A binder for the uncharacterized 12.7 kDa protein in the trpE 5' region of Spirochaeta aurantia faces a mixed chemical problem. The site's strands and loops present aromatic and aliphatic side chains among charged ones, so the binder must cover greasy surface without burying charges that lack partners.

Target sequence: MATDASYAAFVVDQAGPRLRVRVGRMFGEYALYVDEKVVGFLCDNRTLLKPTDAGREFFENPEIGHPYPGAKDYWVADDVVEEAPRFQDLLRVTAAALPAPKPRKAKTKTPGAQP

Starting minibinder, 94 residues: DHGWIEIFRVFFSELLRFAKKGEGFTKKDKKEFLDHIYFFEVEMSKAILKLLKDYVKKLEKASKTKEGIKKLPSIIKFYQKAFNKIVEEELKNQ

Here is the predicted structure of the unmutated complex.
């Protein structure tokens, strides 16, 4: 009931070099960031993405998942992750639909970074 | 949308899952959690920041003994409820 580091690495690899993508460890799971926006979570070796109107077209009938009990619905994107260009487009449109984060202090450490 | 809120809700859920297995809150866990608190500090109210710092202290103290580790699930549930209550009140006022 956790996410393997190798799975998280695979997801980042599928996101390609053009997007600013990273994961942040969260004990046994990961947060998925694009342009420092939280676009979803990696839970139980599955990719959970925030639903957006622009992202809907990437799915025929998306499975619903929850990163924690009582969470709002997220889309399980495992099939999309397998197709790197499609996954990258989905990430781009998802991040575009989310607000930019507030500026950080210059010396703040990035938490949970993977090497 | 409030990514940092979802992150801390995942933290509560994950730590509760470990605590139910009899696992304590380690120094490594403390560092990881504090790093997230300070990274997202600019997003937080003073009330949330105080709550999360107090939470870390309670988890650390309880984890010093086997008896305290048995109490971790109740400690985590208490702070999870308090976090959600404060966040919901603050979002209503925004």
């Amino acid at each position: 009931m956790a996410t393997d580091a190798s799975y998280a690495a695979f997801v980042v690899d599928q996101a390609g070099p053009r997007l600013r993508v990273r994961v942040g460890r969260m004990f046994g799971e990961y947060a998925l960031y694009v342009d420092e926006k939280v676009v979803g979570f990696l839970c139980d070796n599955r990719t959970l993405l925030k639903p957006t109107d622009a992202g809907r077209e990437f799915f025929e009938n998306p499975e619903i998942g929850h990163p924690y009990p009582g969470a709002k619905d997220y889309w399980v994107a495992d099939d999309v992750v397998e197709e790197a260009p499609r996954f990258q487009d989905l990430l781009r449109v998802t991040a575009a639909a989310l607000p930019a984060p507030k500026p950080r202090k210059a010396k703040t450490k990035t938490p949970g970074a993977q090497p | 949308d409030h990514g940092w809120i979802e992150i801390f809700r995942v933290f509560f859920s994950e730590l509760l899952r470990f605590a139910k297995k009899g696992e304590g809150f380690t120094k490594k866990d403390k560092k990881e959690f504090l790093d997230h608190i300070y990274f997202f500090e600019v997003e937080m109210s003073k009330a949330i920041l105080k709550l999360l710092k107090d939470y870390v202290k309670k988890l650390e103290k309880a984890s010093k003994t086997k008896e305290g580790i048995k109490k971790l699930p109740s400690i985590i549930k208490f702070y999870q409820k308090a976090f959600n209550k404060i966040v919901e009140e603050e979002l209503k006022n925004q």

All structures and outcomes here are computed predictions, not measurements, and real binding may differ. Each step ranks a variant of the binder against the parent, the best design so far, and its changes carry forward only if it becomes the new parent.

## Step 1

Characterise the binding outcome of R to I at position 9 with D to I at position 29.

Result: Greatly impaired binding is predicted. In helix 1, binder I9 still meets target Y68, and in helix 2, I29 still meets target F27. Elsewhere, binder R17, E32 and F33 lose contacts with target M1, M26 and F27, respectively. The isoleucines may shift the fit, but neither can be blamed alone.

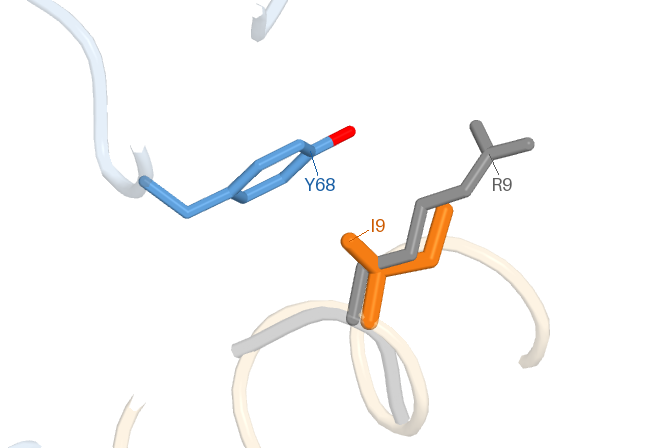
R to I at position 9 beside target Y68, with the old side chain gray, the new one orange and the target blue. The close-ups each come from a single predicted structure, whose polar contacts are dashed; some don't hold up in repeat predictions, and the text doesn't count them.

## Step 2

Does F to M at position 11, with F to K at position 18, weaken binding?

Result: No, it is predicted to strengthen it, and this variant becomes the parent. In helix 1, binder M11 keeps the old ring's contacts with target M26 and F27, while K18 gives up contact with target F27. Flexible chains may relieve crowding around that ring, though their contributions are not separated.

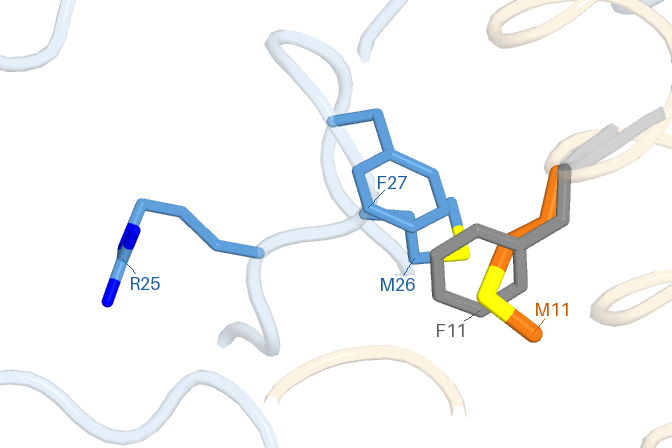
F to M at position 11, with target R25, M26 and F27.

## Step 3

Does R to A at position 9, with D to S at position 54, disrupt association with the target?

Result: Yes, modelled association suffers. Position 54, in helix 3, has no steady target contact either way. Binder A9 still touches target Y68, but binder E6 loses its packing and hydrogen bond there. Shortening residue 9 is the likelier cause.

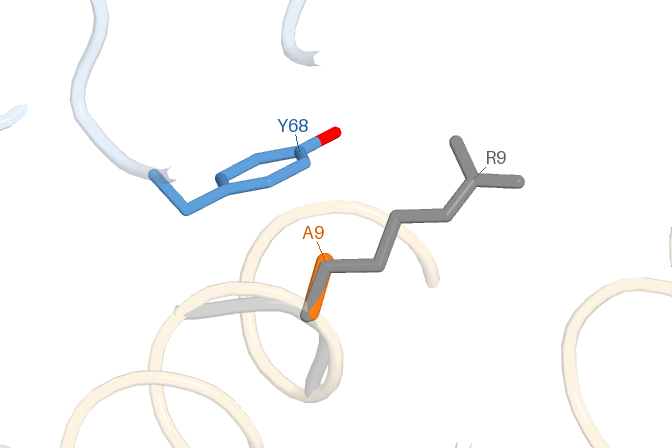
R to A at position 9, with target Y68.

## Step 4

Rate D to S at position 1 with R to A at position 9: helps, hurts, or neutral?

Result: Hurts, in the prediction. In the binder's opening loop, serine forfeits aspartate's salt bridges to target K50 and K72. Binder A9 stays against target Y68 while binder E6 again leaves it. The resemblance to step 3 casts suspicion on the alanine.

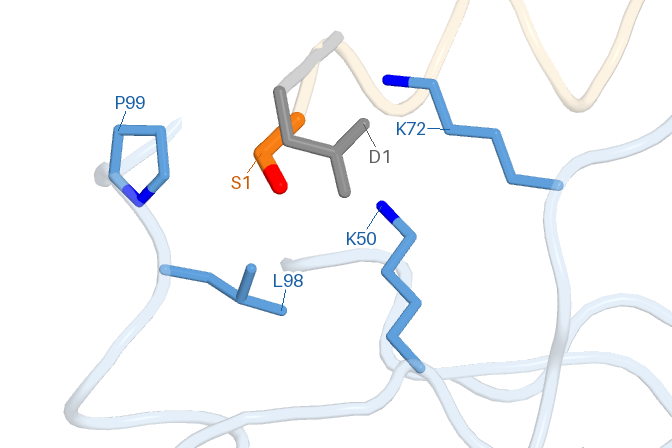
D to S at position 1, with target K50, K72, L98 and P99.

## Step 5

Characterise the effect of S to W at position 13 with E to Q at position 43.

Result: Essentially unchanged binding is expected. Binder W13 lies against target Y68 and P69, which serine only grazes, and Q43 keeps glutamate's contact with target K102. The added aromatic surface brings no evident net gain.

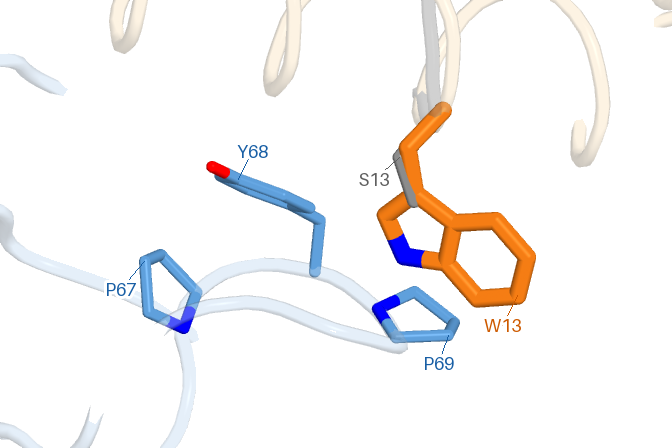
S to W at position 13, with target P67, Y68 and P69.

## Step 6

Does I to V at position 7, with F to Y at position 39, weaken binding?

Result: Yes, it is predicted to. The shorter binder V7 keeps target V38 and F41 but loses M26 and A31. Binder residue 39 leaves target R104, T108, T110 and P111 to hydrogen bond with target E36. The new polar bonds may not repay the lost packing.

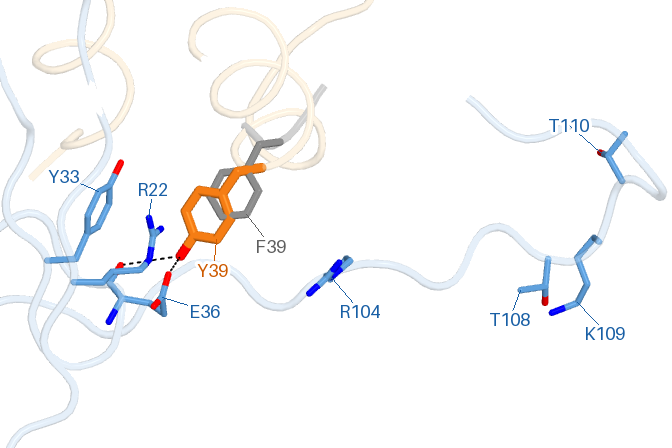
F to Y at position 39, with target residues including E36, R104, T108 and T110.

## Step 7

Does I to V at position 7, with H to F at position 36, disrupt association?

Result: No, computed association is about the same. Binder V7 loses target A31, while F36 adds target R25 and M26 to histidine's contact with P111. The effects may cancel, or both may be small; valine is evidently tolerable in this pairing.

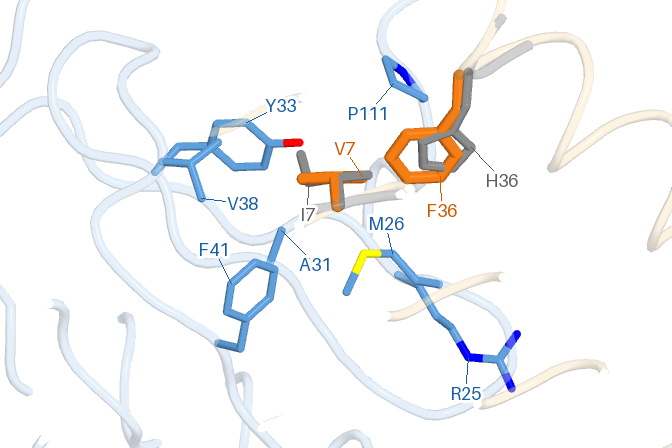
I to V at position 7 and H to F at position 36, with target residues including R25, M26, V38 and F41.

## Step 8

Rate E to D at position 6 with D to K at position 29: helps, hurts, or neutral?

Result: Neutral, as modelled. Binder D6 preserves the packing against target F41 and Y68 and the hydrogen bonds to Y68 and Y74, so a shorter acid seems sufficient. Binder residue 29 touches target F27 with either charge.

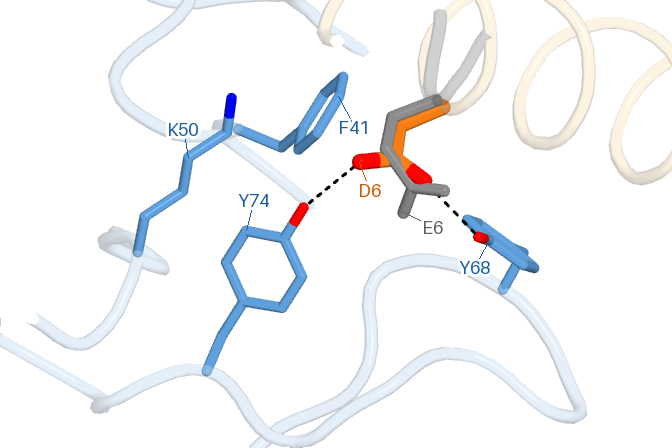
E to D at position 6, with target F41, K50, Y68 and Y74.

## Step 9

Characterise the binding outcome of M to I at position 11 with R to N at position 17.

Result: Predicted binding is little changed. Binder I11 covers target M26 and F27 as methionine does. Binder N17 loses arginine's salt bridge to target E29, suggesting that the bridge is dispensable or offset by new packing elsewhere.

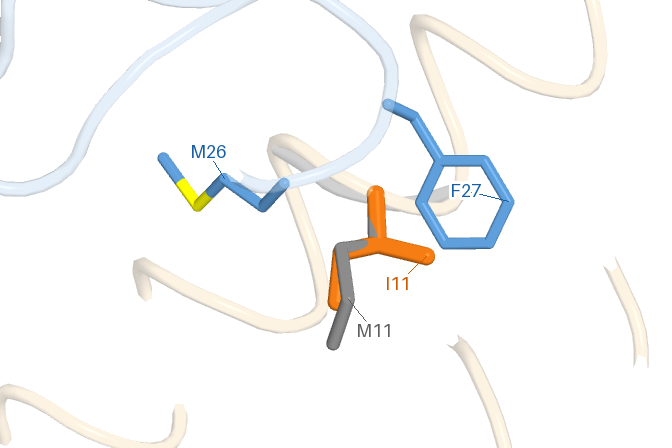
M to I at position 11, with target M26 and F27.

## Step 10

Does G to E at position 3, with E to D at position 43, weaken binding?

Result: No, modelled binding looks unaffected. Where glycine makes little contact, binder E3 hydrogen bonds to the backbone of target V38 and pairs with target R104. Binder D43 goes from packing against target K102 to salt bridges with K102 and R104. Losses may offset these gains, including the bridge from binder D1 to target K50.

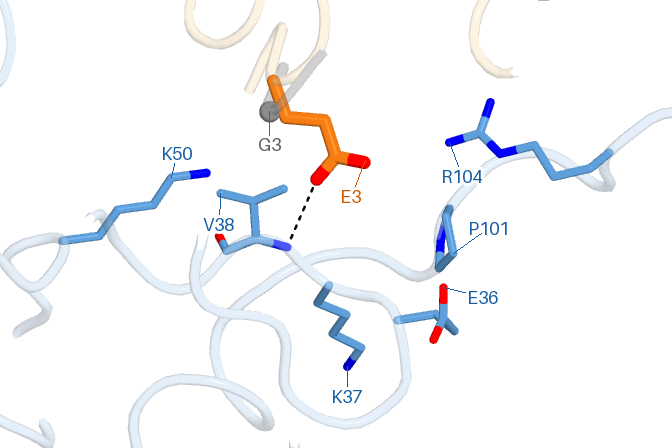
G to E at position 3, with target residues including V38, K50 and R104.

## Step 11

Does D to S at position 1, with V to M at position 10, disrupt association?

Result: No, association is expected to stay similar. Binder S1 replaces the salt bridges with a hydrogen bond to target K50. Binder M10 keeps valine's contacts with target M26, F41, P67 and Y68, adding E29 and C43. Tolerance of serine here further implicates alanine in step 4.

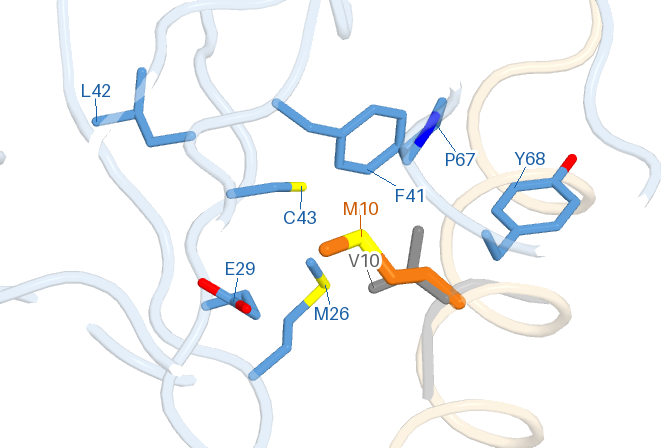
V to M at position 10, with target residues including M26, F41, C43 and Y68.

## Step 12

Rate E to F at position 6 with R to V at position 9: helps, hurts, or neutral?

Result: Hurts severely, by prediction. The variant cannot be placed reliably, so its contacts are unknown. Phenylalanine cannot reproduce glutamate's hydrogen bonds to target Y68 and Y74, and valine lacks arginine's reach along Y68; either loss could contribute.

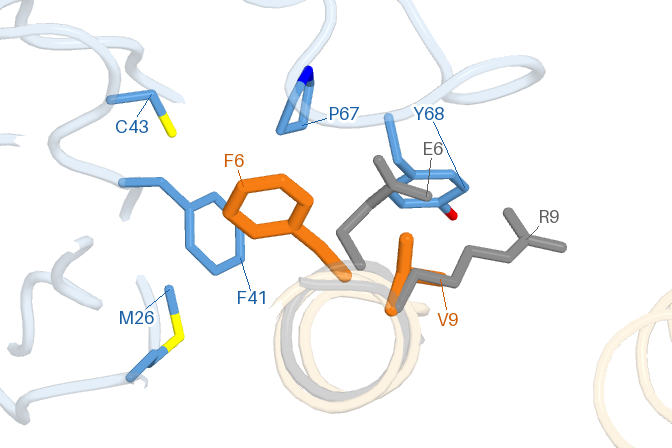
E to F at position 6 and R to V at position 9, with the old binder laid onto the new pose near target M26, F41, C43, P67 and Y68.

## Step 13

Characterise the effect of D to Y at position 1 with F to L at position 40.

Result: Computed binding is roughly unchanged. Binder Y1 trades salt bridges for a backbone hydrogen bond to target V38, resting against target K50 and L98. Binder L40 loses only a glancing contact with target Y33. Position 1 appears to accept varied chemistry.

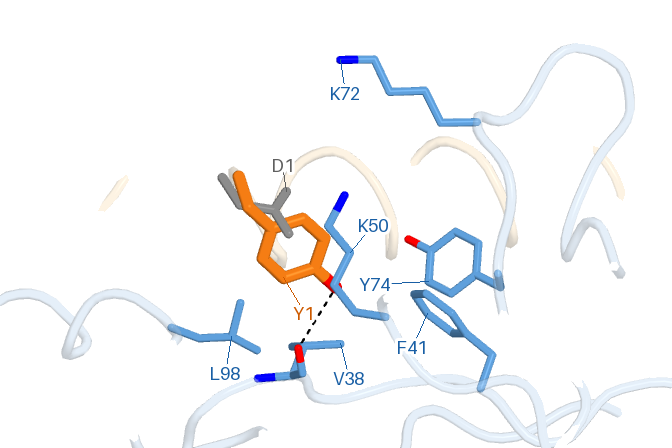
D to Y at position 1, with target residues including V38, K50, K72 and L98.

## Step 14

Does R to A at position 9, with V to F at position 10, weaken binding?

Result: Yes, slightly, in the prediction. Binder F10 keeps valine's partners and adds target E29. Binder A9 still touches target Y68, and binder E6 again disengages from it. The larger residue 10 may partly compensate for the small residue 9.

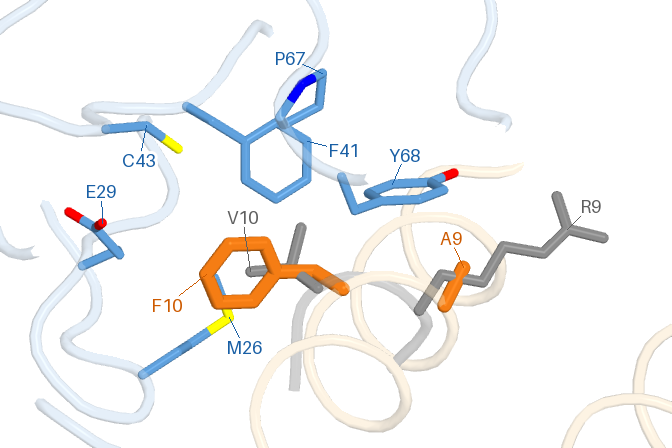
V to F at position 10 and R to A at position 9, with target residues including M26, E29, F41 and Y68.

## Step 15

Does E to V at position 14, with Y to E at position 38, disrupt association?

Result: No, predicted association is promoted, and this variant becomes the parent. Binder E14 sits near the like charge of target E29; valine removes that charge and rests against target F27 and E29. This probably explains the gain, since binder residue 38 only brushes target T108 in either form, but the changes are not tested separately. Binder E6 leaves target Y68 here too, so that loss alone cannot explain the alanine results.

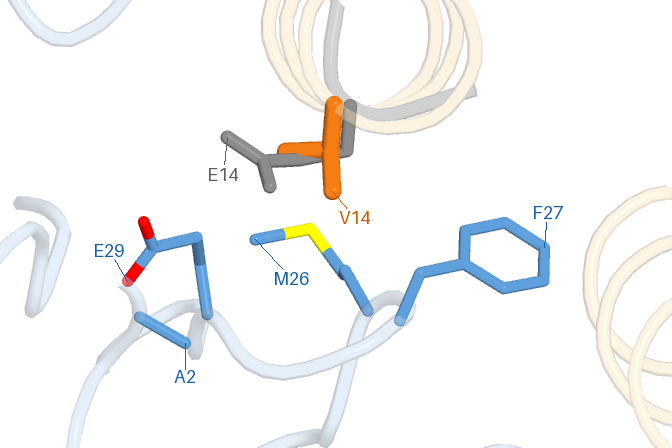
E to V at position 14, with target A2, M26, F27 and E29.

## Step 16

Rate G to N at position 3 with R to Y at position 9: helps, hurts, or neutral?

Result: Neutral, as computed. Binder N3 turns glycine's faint contacts into packing against target V38 and a hydrogen bond to K50, while binder D1 loses its bridge to that lysine. Binder Y9 maintains contact with target Y68, suggesting that reach or a flat group matters more than charge at position 9.

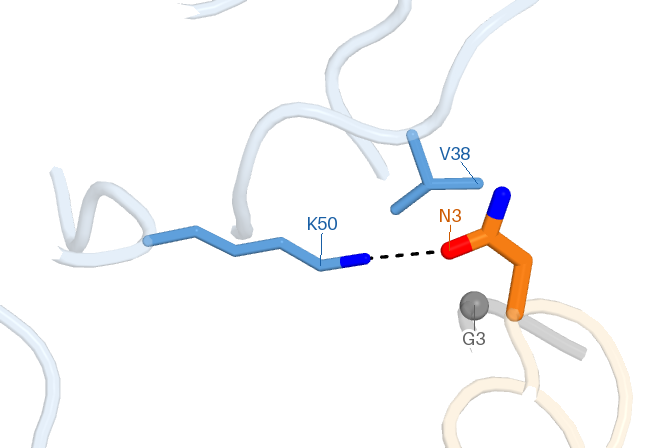
G to N at position 3, with target V38 and K50.

## Step 17

Characterise the binding outcome of I to V at position 7 with F to L at position 33.

Result: Slightly improved binding is predicted, making this variant the parent. Binder V7 keeps target V38 and F41 but loses M26, and L33 retains contact with target F27, which binder K18 now also reaches. The contacts do not clearly explain the gain, and valine's mixed history suggests that context matters.

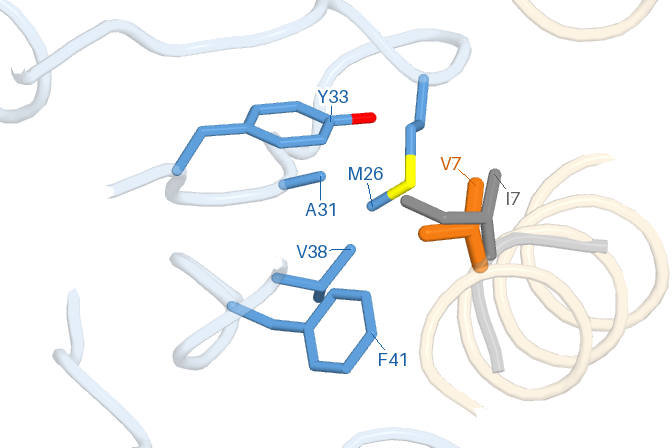
I to V at position 7, with target M26, A31, Y33, V38 and F41.

## Step 18

Does G to Y at position 3, with E to M at position 6, weaken binding?

Result: Yes, weaker binding is expected. Unlike glycine, binder Y3 spreads over target K37, V38, L98, P99 and P101. However, binder M6 lacks glutamate's hydrogen bonds to target Y68 and Y74, and binder V7 leaves target V38 and F41. Added bulk, lost polar bonds or both may displace helix 1.

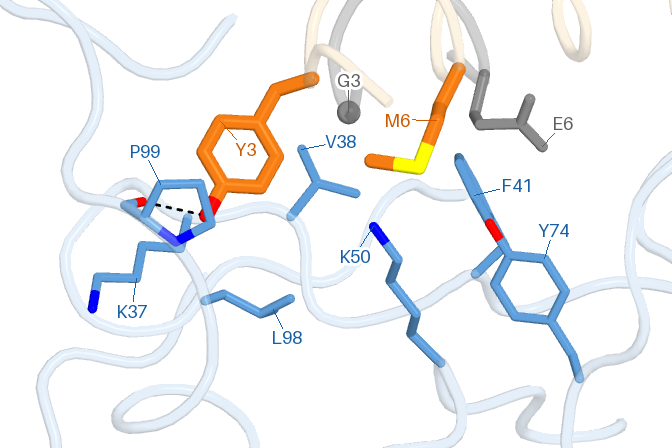
E to M at position 6 and G to Y at position 3, with target residues including V38, F41, Y74 and P99.

## What the target wants

The best design is the variant from step 17, which ranks far above the start and has a confidently predicted interface. It carries V7, M11, V14, K18, L33 and E38.

Final sequence: DHGWIEVFRVMFSVLLRKAKKGEGFTKKDKKELLDHIEFFEVEMSKAILKLLKDYVKKLEKASKTKEGIKKLPSIIKFYQKAFNKIVEEELKNQ

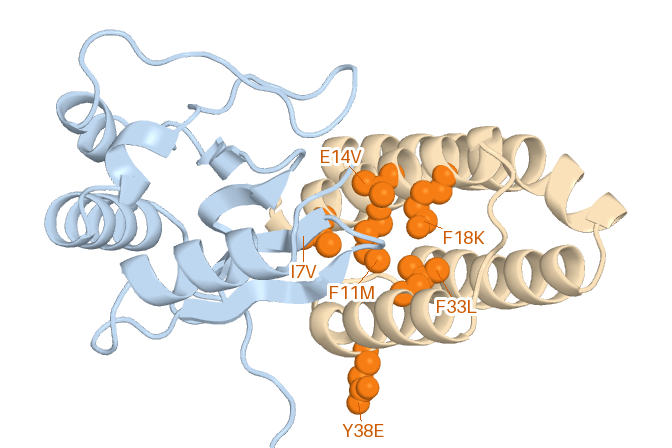
The final complex, with the target pale blue, the binder pale orange and side chains that differ from the start as orange spheres.

Because the changes come in pairs, preferences at single positions are inferences. The predictions favor a hydrophobic face on helix 1: binder V7 against target V38 and F41, V10 or methionine among target M26, F41, P67 and Y68, and M11 or isoleucine over target M26 and F27. Around target F27, they favor nonaromatic side chains at binder positions 14, 18 and 33, with position 14 uncharged beside target E29.

Near target Y68, they favor an acid at binder position 6 and a long or flat side chain, arginine or tyrosine, at position 9. They advise against alanine, valine or isoleucine at position 9 and hydrophobic residues at position 6, and, on thinner evidence, against tyrosine at positions 3 and 39.